User: How can a small helical binder grip a site that mixes acidic, basic and oily side chains? The target is a beta-lactamase-inhibitor-like PepSY-like domain-containing protein from Phaeodactylibacter sp.

Target: MRIMAPLMLLLLSFSAKANDRIPERVKTAFEQRFPDVHELDVHWETRKDAIVATFSEGGGLKKAFFAEDGEWLETRVRLYPGQLPRPVLHHMERSHSNSDITFLAKVLHPGGFLYRIESETFEEVVIDLVDRHGALLETSRIPFTEGLELY

Starting 68-residue minibinder: MTPEERFKRRLRDAYRRLRRLHHQGFPLGPEVKEELEAIKEAGVPATDALARFEARLDELEAEAARRR

Predicted structure:
């Protein structure tokens, strides 16, 4: 009956790594960009290529992505289908007949914006990036167990 | 269905459930994801750990629903 000790050691190890704080310059960049968001209402996570803040602003769910040096990379603003441009909605209807749409966002970045359409098949997460005119810019297919959303 | 296929399906469903919590903005510590990754790496021998993780998911999902 000693399975708890290995699990506790694993959790303690992960907790020790999770105690690394978000770089001050990233927090400063966030505060400058989103001055009305209370710091206790922000969930931070560190990913391979970005530091991500998840929060609500204006009643909408947002994720802001930063480089370790504080550079703002992008902000994803959660959308619902009624908020999409008609050409983007048409892309969804044509391209996802065999998949379940699970998340929609407007992606703001320094060069402009685009739309992110996340859907699921039986085995995969499918991610389409589409411009405001419904043109497909990029698509990615990732098996669930390779877990893109949590990286 | 083989034990491996059953484990893989349950594992996939656990990943999908975590992803849904993330999409709702529910705060998840890194240790939750890391535990599921460890279960994935261990495979069928971690079947009891997966069952405990699924029970934890039930609790998290109930908590998320109460926060609505």
């Amino acid at each position: 009956m000693r399975i708890m000790a290995p699990l506790m050691l694993l959790l303690l190890s992960f907790s020790a790594k999770a105690n690394d704080r978000i770089p001050e310059r990233v927090k400063t960049a966030f505060e400058q960009r989103f001055p009305d968001v209370h710091e206790l209402d922000v969930h931070w996570e560190t990913r391979k290529d970005a530091i991500v803040a998840t929060f609500s602003e204006g009643g909408g769910l947002k994720k802001a992505f930063f480089a370790e040096d504080g550079e703002w990379l992008e902000t994803r603003v959660r959308l619902y289908p009624g908020q999409l441009p008609r050409p983007v909605l048409h892309h969804m209807e044509r391209s996802h007949s065999n998949s379940d749409i699970t998340f929609l966002a407007k992606v703001l970045h320094p060069g402009g914006f685009l739309y992110r359409i996340e859907s699921e098949t039986f085995e995969e997460v499918v991610i389409d990036l589409v411009d405001r005119h419904g043109a497909l810019l990029e698509t990615s297919r990732i098996p669930f167990t390779e877990g893109l959303e949590l990286y | 269905m083989t034990p491996e296929e059953r484990f893989k399906r349950r594992l996939r469903d656990a990943y999908r459930r975590l992803r849904r919590l993330h999409h709702q903005g529910f705060p998840l510590g890194p240790e939750v994801k890391e535990e599921l990754e460890a279960i994935k790496e261990a495979g069928v021998p971690a079947t009891d750990a997966l069952a405990r993780f699924e029970a934890r998911l039930d609790e998290l999902e109930a908590e998320a629903a109460r926060r609505r």

Expert: It has to cover nonpolar surface while compensating any charges it shields from water. Every structure and binding outcome here is a prediction from a modelled interface, not a measurement.

User: What would you expect from mutating the binder's glycine 29 to leucine and proline 30 to alanine? They sit where a loop enters helix 2, without steady target contacts.

Expert: Expect stronger binding, probably; this becomes the parent sequence. The binder shifts, and its Pro27, Leu28 and Leu29 meet target Leu11, Tyr151 and Phe14, respectively. Ala30 finds no partner. Added nonpolar contact may help, though the two mutations' effects are not separated here.

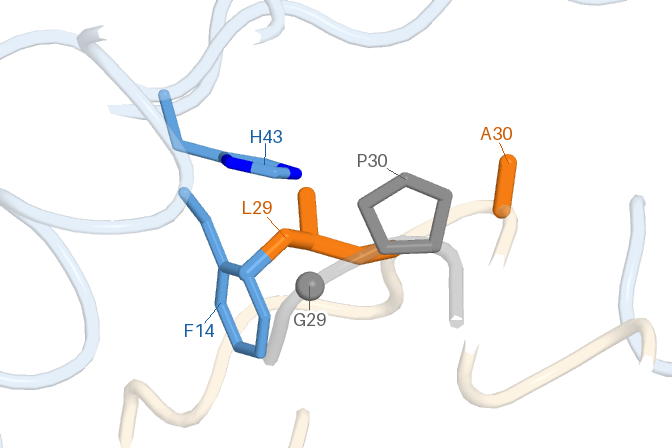
Glycine 29 to leucine and proline 30 to alanine, overlaid on the new pose, with old side chains gray, new ones orange, and target Phe14 and His43 blue. Each close-up shows one of several predicted models, with close polar atoms joined by dashes; the text goes by what most predictions agree on, which may be fewer bonds.

User: Gain, loss or no change from leucine 29 to lysine, at the contact with target Phe14?

Expert: A large predicted loss. Lys29 has no lasting contact, and the binder moves. A charged tip probably suits the aromatic ring poorly.

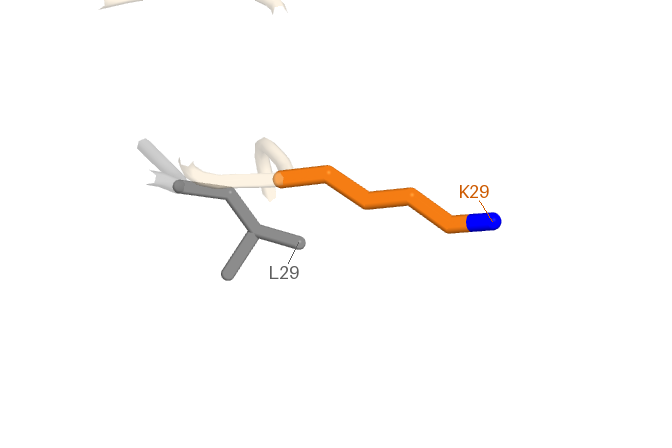
Leucine 29 to lysine, with the old binder overlaid on the new pose.

User: If we introduce arginine 12 to glutamine, should the binder improve? This helix 1 arginine hydrogen-bonds to the target's Phe122 backbone and rests against its Glu123 and Phe144.

Expert: No, expect no meaningful change, so the parent sequence stays. Gln12 only grazes target Glu123, Phe144 and Thr145, suggesting that the hydrogen bond is dispensable.

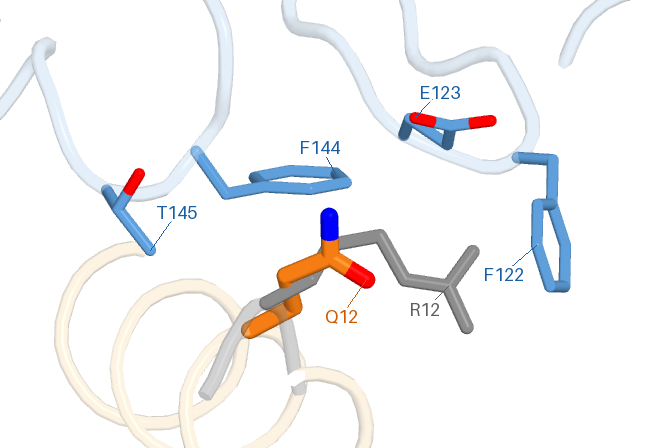
Arginine 12 to glutamine, beside target Phe122, Glu123, Phe144 and Thr145.

User: What would you expect from arginine 16 to histidine? Arg16 lies one turn along, against target Glu120 and Phe144.

Expert: Expect much weaker binding, likely. The mutant has no reliable placement, so its contacts are unknown. Shorter and mostly neutral, histidine may lack the reach and charge for this acidic patch.

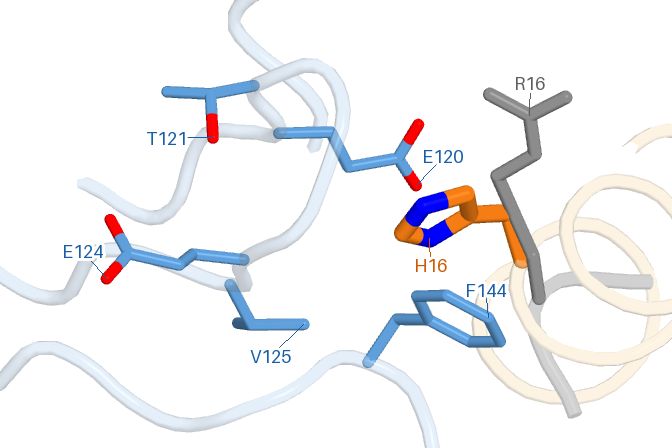
Arginine 16 to histidine, near target Glu120, Glu124 and Phe144.

User: Gain, loss or no change from lysine 40 to leucine? From helix 2, Lys40 hydrogen-bonds to the target's Thr145 backbone and forms a salt bridge with its Glu146.

Expert: A large computed loss, with no dependable bound arrangement. Leucine can make neither polar interaction, which probably explains it.

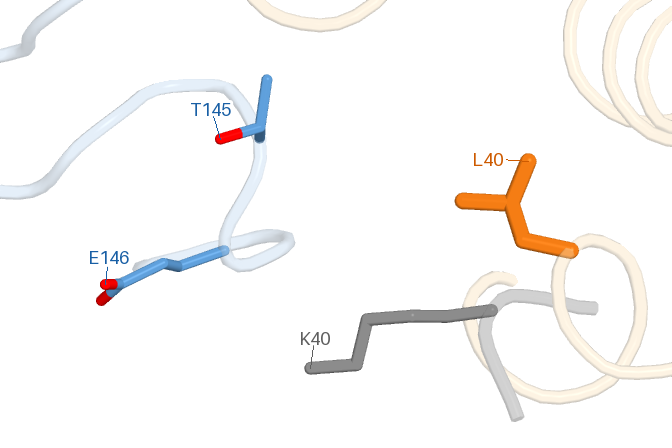
Lysine 40 to leucine, beside target Thr145 and Glu146.

User: If we introduce lysine 40 to methionine at those same contacts, should we expect improvement?

Expert: No, expect a steep decline, again without a trustworthy pose. Methionine is long and flexible like lysine, so the charged amino group seems to be what matters.

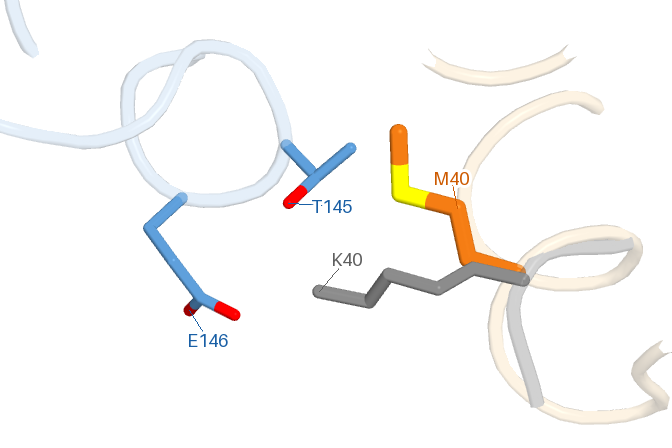
Lysine 40 to methionine, overlaid on the parent pose by target Thr145 and Glu146.

User: What would you expect from reverting leucine 29 to glycine, removing the side chain against target Phe14?

Expert: Expect far weaker binding, with the placement uncertain. Ala30 remains, so this isolates leucine's value in the parent sequence. It may bury nonpolar surface, restrain the loop, or both.

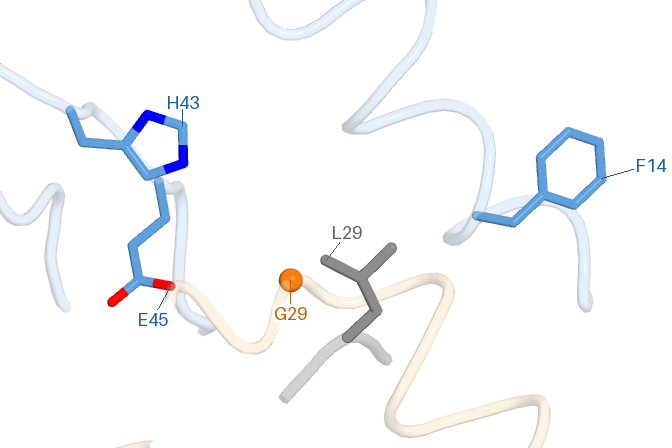
Leucine 29 to glycine, near target Phe14, His43 and Glu45.

User: Gain, loss or no change from glutamate 37 to valine? This helix 2 residue just brushes target Thr145 and Leu148.

Expert: A predicted loss. Val37 makes no steady contact, and binder Lys40 loses its hydrogen bond to target Thr145. Valine, less suited to helices, may disturb that nearby anchor.

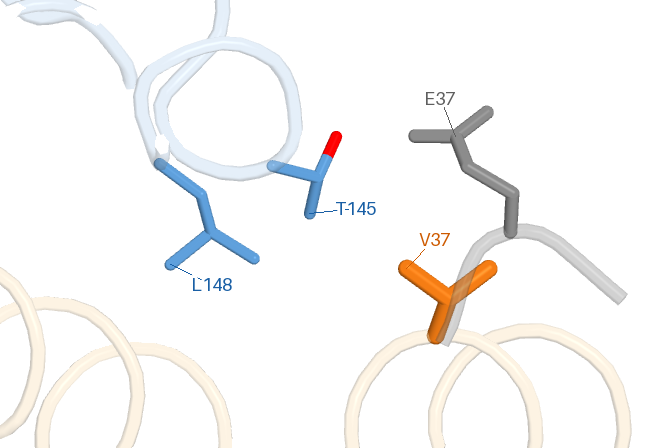
Glutamate 37 to valine, near target Thr145 and Leu148.

User: Should arginine 19 to asparagine with phenylalanine 26 to isoleucine improve the binder? Arg19, in helix 1, bridges the target's Glu118 and Glu120, hydrogen-bonds to its Thr102 and touches its Val125 and Tyr151. Loop residue Phe26 grazes target Leu7.

Expert: No, expect a decline. Ile26 settles against target Leu7, but Asn19 only skims target Tyr151. Losing the arginine's network is a plausible cause, though neither mutation is isolated.

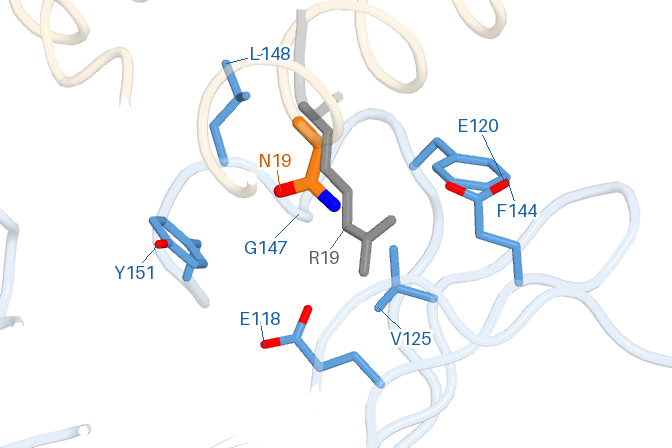
Arginine 19 to asparagine, among target Glu118, Glu120, Val125 and Tyr151.

User: What would you expect from leucine 28 to glutamate, where the loop leans on target Tyr151?

Expert: Expect weaker binding, likely. Glu28 hardly reaches target His43, and binder Leu29 leaves target Phe14. The charge probably unsettles the loop's nonpolar packing.

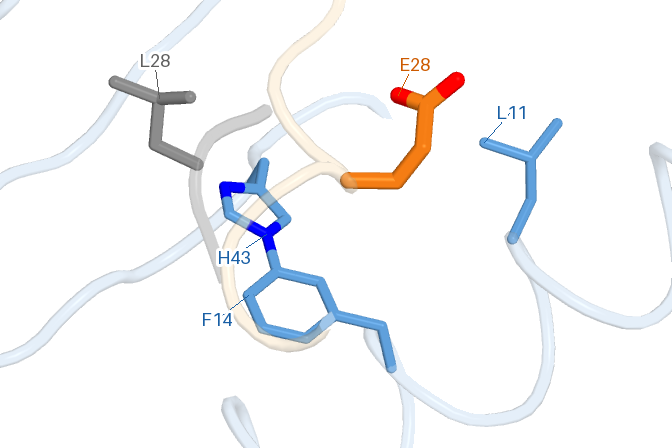
Leucine 28 to glutamate, overlaid on the new pose near target Leu11, Phe14 and His43.

User: Gain, loss or no change from histidine 22 to phenylalanine with glutamate 31 to aspartate? His22, in helix 1, hydrogen-bonds to target Lys63 and touches target Tyr151; Glu31, in helix 2, has no steady partner.

Expert: A modelled loss. Phe22 touches both target residues without the hydrogen bond, while Asp31 stays unengaged. Depriving the lysine of a polar partner may be costly, although Asp31 could contribute.

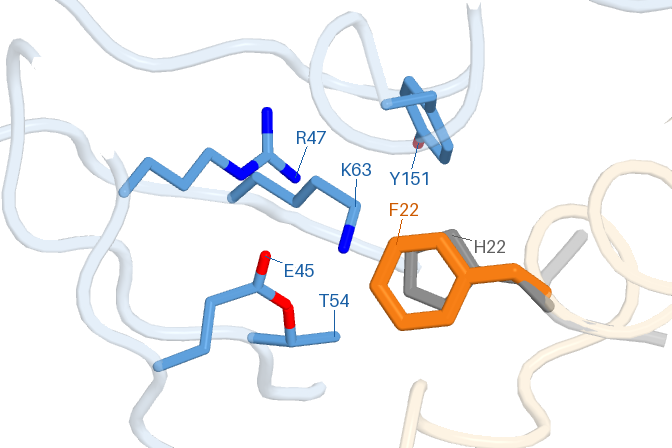
Histidine 22 to phenylalanine, beside target Lys63 and Tyr151.

User: If we introduce arginine 12 to methionine and arginine 16 to leucine, should the binder improve? Together the arginines contact target Glu120, Phe122, Glu123 and Phe144.

Expert: No, expect a sharp decline. No convincing pose emerges. Removing two positive charges beside an acidic surface may be responsible.

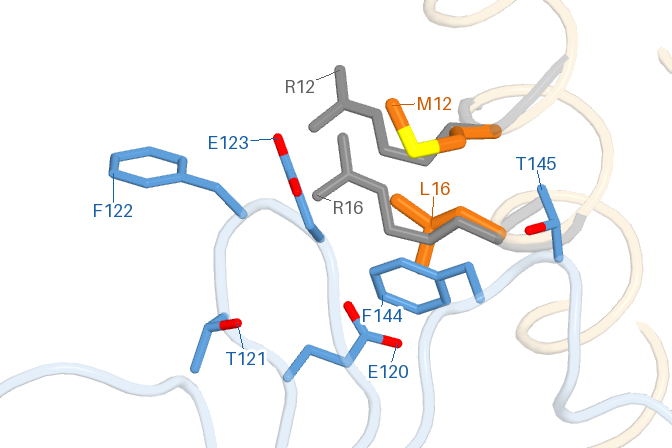
Arginine 12 to methionine and arginine 16 to leucine, overlaid on the parent pose near target Glu120, Glu123 and Phe144.

User: What would you expect from glutamate 63 to isoleucine, at a binder helix 3 position without steady target contact?

Expert: Expect roughly unchanged binding; the mutation is not kept. Ile63 brushes target Leu10 and binder Leu60 meets target Phe14, apparently adding little.

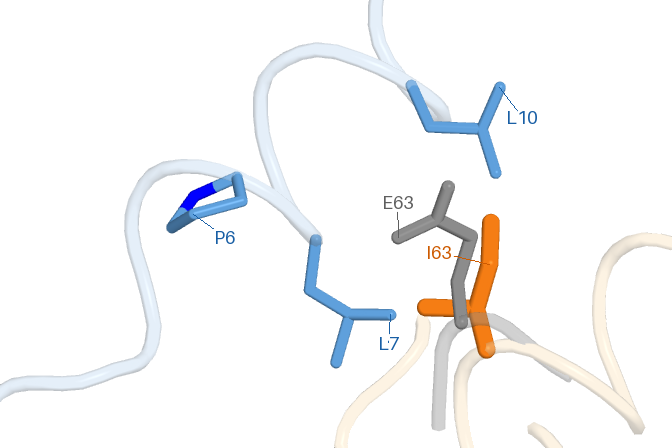
Glutamate 63 to isoleucine, near target Pro6, Leu7 and Leu10.

User: Gain, loss or no change from arginine 16 to phenylalanine, against target Glu120 and Phe144?

Expert: A predicted loss. Phe16 keeps both contacts and adds target Glu124, but the binder shifts, and its Leu11 and Arg12 lose contacts. Packing alone seems not to replace a flexible, positive side chain here.

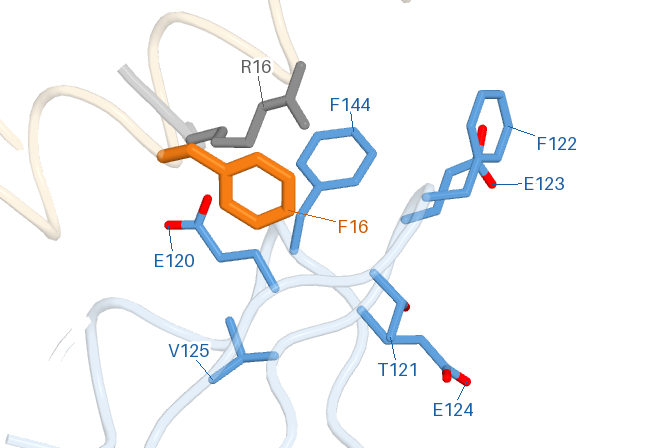
Arginine 16 to phenylalanine, among target Glu120, Glu124 and Phe144.

User: If we introduce histidine 22 to aspartate, where the histidine hydrogen-bonds to target Lys63 and touches target Tyr151, should the binder improve?

Expert: Yes, improvement is expected, and this becomes the parent sequence. Asp22 forms a salt bridge with target Lys63, probably a better match than a neutral hydrogen bond. Binder Arg16 also pairs with target Glu120, while binder Leu28 leaves target Tyr151.

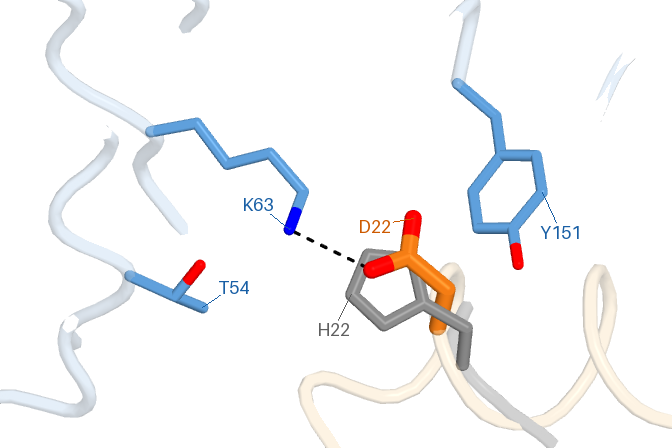
Histidine 22 to aspartate, beside target Thr54, Lys63 and Tyr151.

User: What would you expect from arginine 6 to glutamate with arginine 20 to histidine, both in helix 1? Arg6 has no steady partner; Arg20 forms a salt bridge with target Glu120.

Expert: Expect about the same binding, leaving the parent sequence in place. His20 lies against target Glu120 and hydrogen-bonds to it, perhaps making up for the salt bridge.

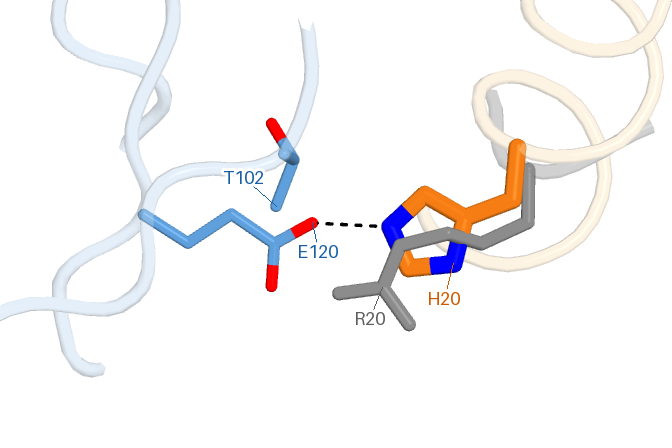
Arginine 20 to histidine, near target Thr102 and Glu120.

User: Gain, loss or no change from arginine 9 to asparagine with arginine 20 to histidine? Arg9, also in helix 1, lacks steady contacts, while Arg20 pairs with target Glu120.

Expert: A predicted gain, and both mutations enter the parent sequence. His20 again hydrogen-bonds to target Glu120, binder Arg16 loses its salt bridge there, and Asn9 stays unengaged. The previous mutant also has His20, so these contacts don't explain the gain.

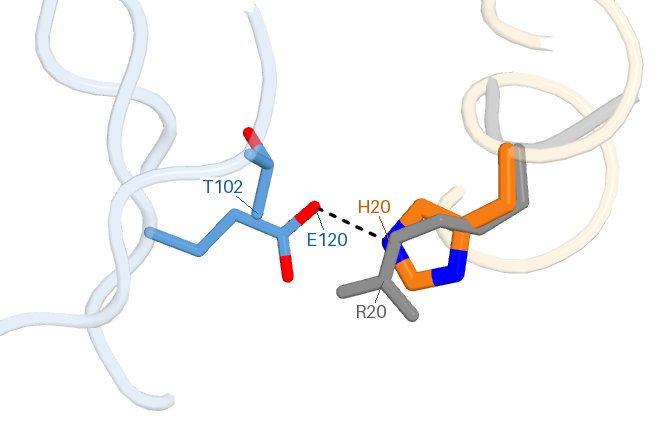
Arginine 20 to histidine, beside target Thr102 and Glu120.

User: Should arginine 12 to lysine with arginine 16 to alanine improve the binder? Both arginines touch target Phe144, and Arg12 also contacts the target's Glu123 and Phe122 backbone.

Expert: No, expect a large decline. Both replacements still touch target Phe144, and Lys12 keeps the backbone hydrogen bond, but binder Arg19 loses target Thr102, Glu118 and Tyr151. Given the single mutants, losing Arg16 is the likelier cause, though it is not isolated here.

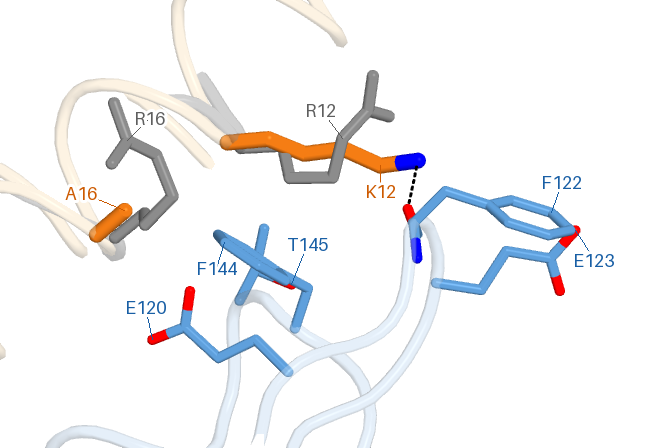
Arginine 12 to lysine and arginine 16 to alanine, near target Glu120, Phe122 and Phe144.

User: Which design comes out best, and what does this target want?

Expert: The best carries Asn9, His20, Asp22, Leu29 and Ala30. It is predicted to bind far better than the start, with a confidently modelled interface.

Its sequence: MTPEERFKNRLRDAYRRLRHLDHQGFPLLAEVKEELEAIKEAGVPATDALARFEARLDELEAEAARRR

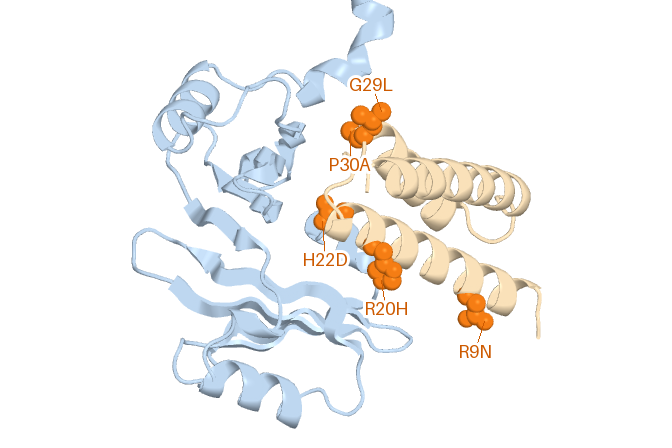
The whole final complex, with the target pale blue, the binder pale orange and side chains that differ from the start as orange spheres.

The predictions favor matching charges locally. On binder helix 1, that means arginine at 16 and probably 19, beside the target's acidic patch around Glu118 and Glu120, and aspartate at 22 facing target Lys63. On helix 2, they favor lysine at 40 for target Thr145 and Glu146. Binder Tyr15, His23 and Lys33 also make contacts, but their preferences are untested.

In the binder's loop, they favor leucines at 28 and 29, although the packing against target Tyr151 and Phe14 does not persist in the final model, leaving the reason uncertain. Binder position 12 tolerates glutamine, 20 histidine and 63 isoleucine. The predictions argue against uncharged replacements at 16, nonpolar ones at 40, valine at 37, glutamate at 28, and lysine or glycine at 29.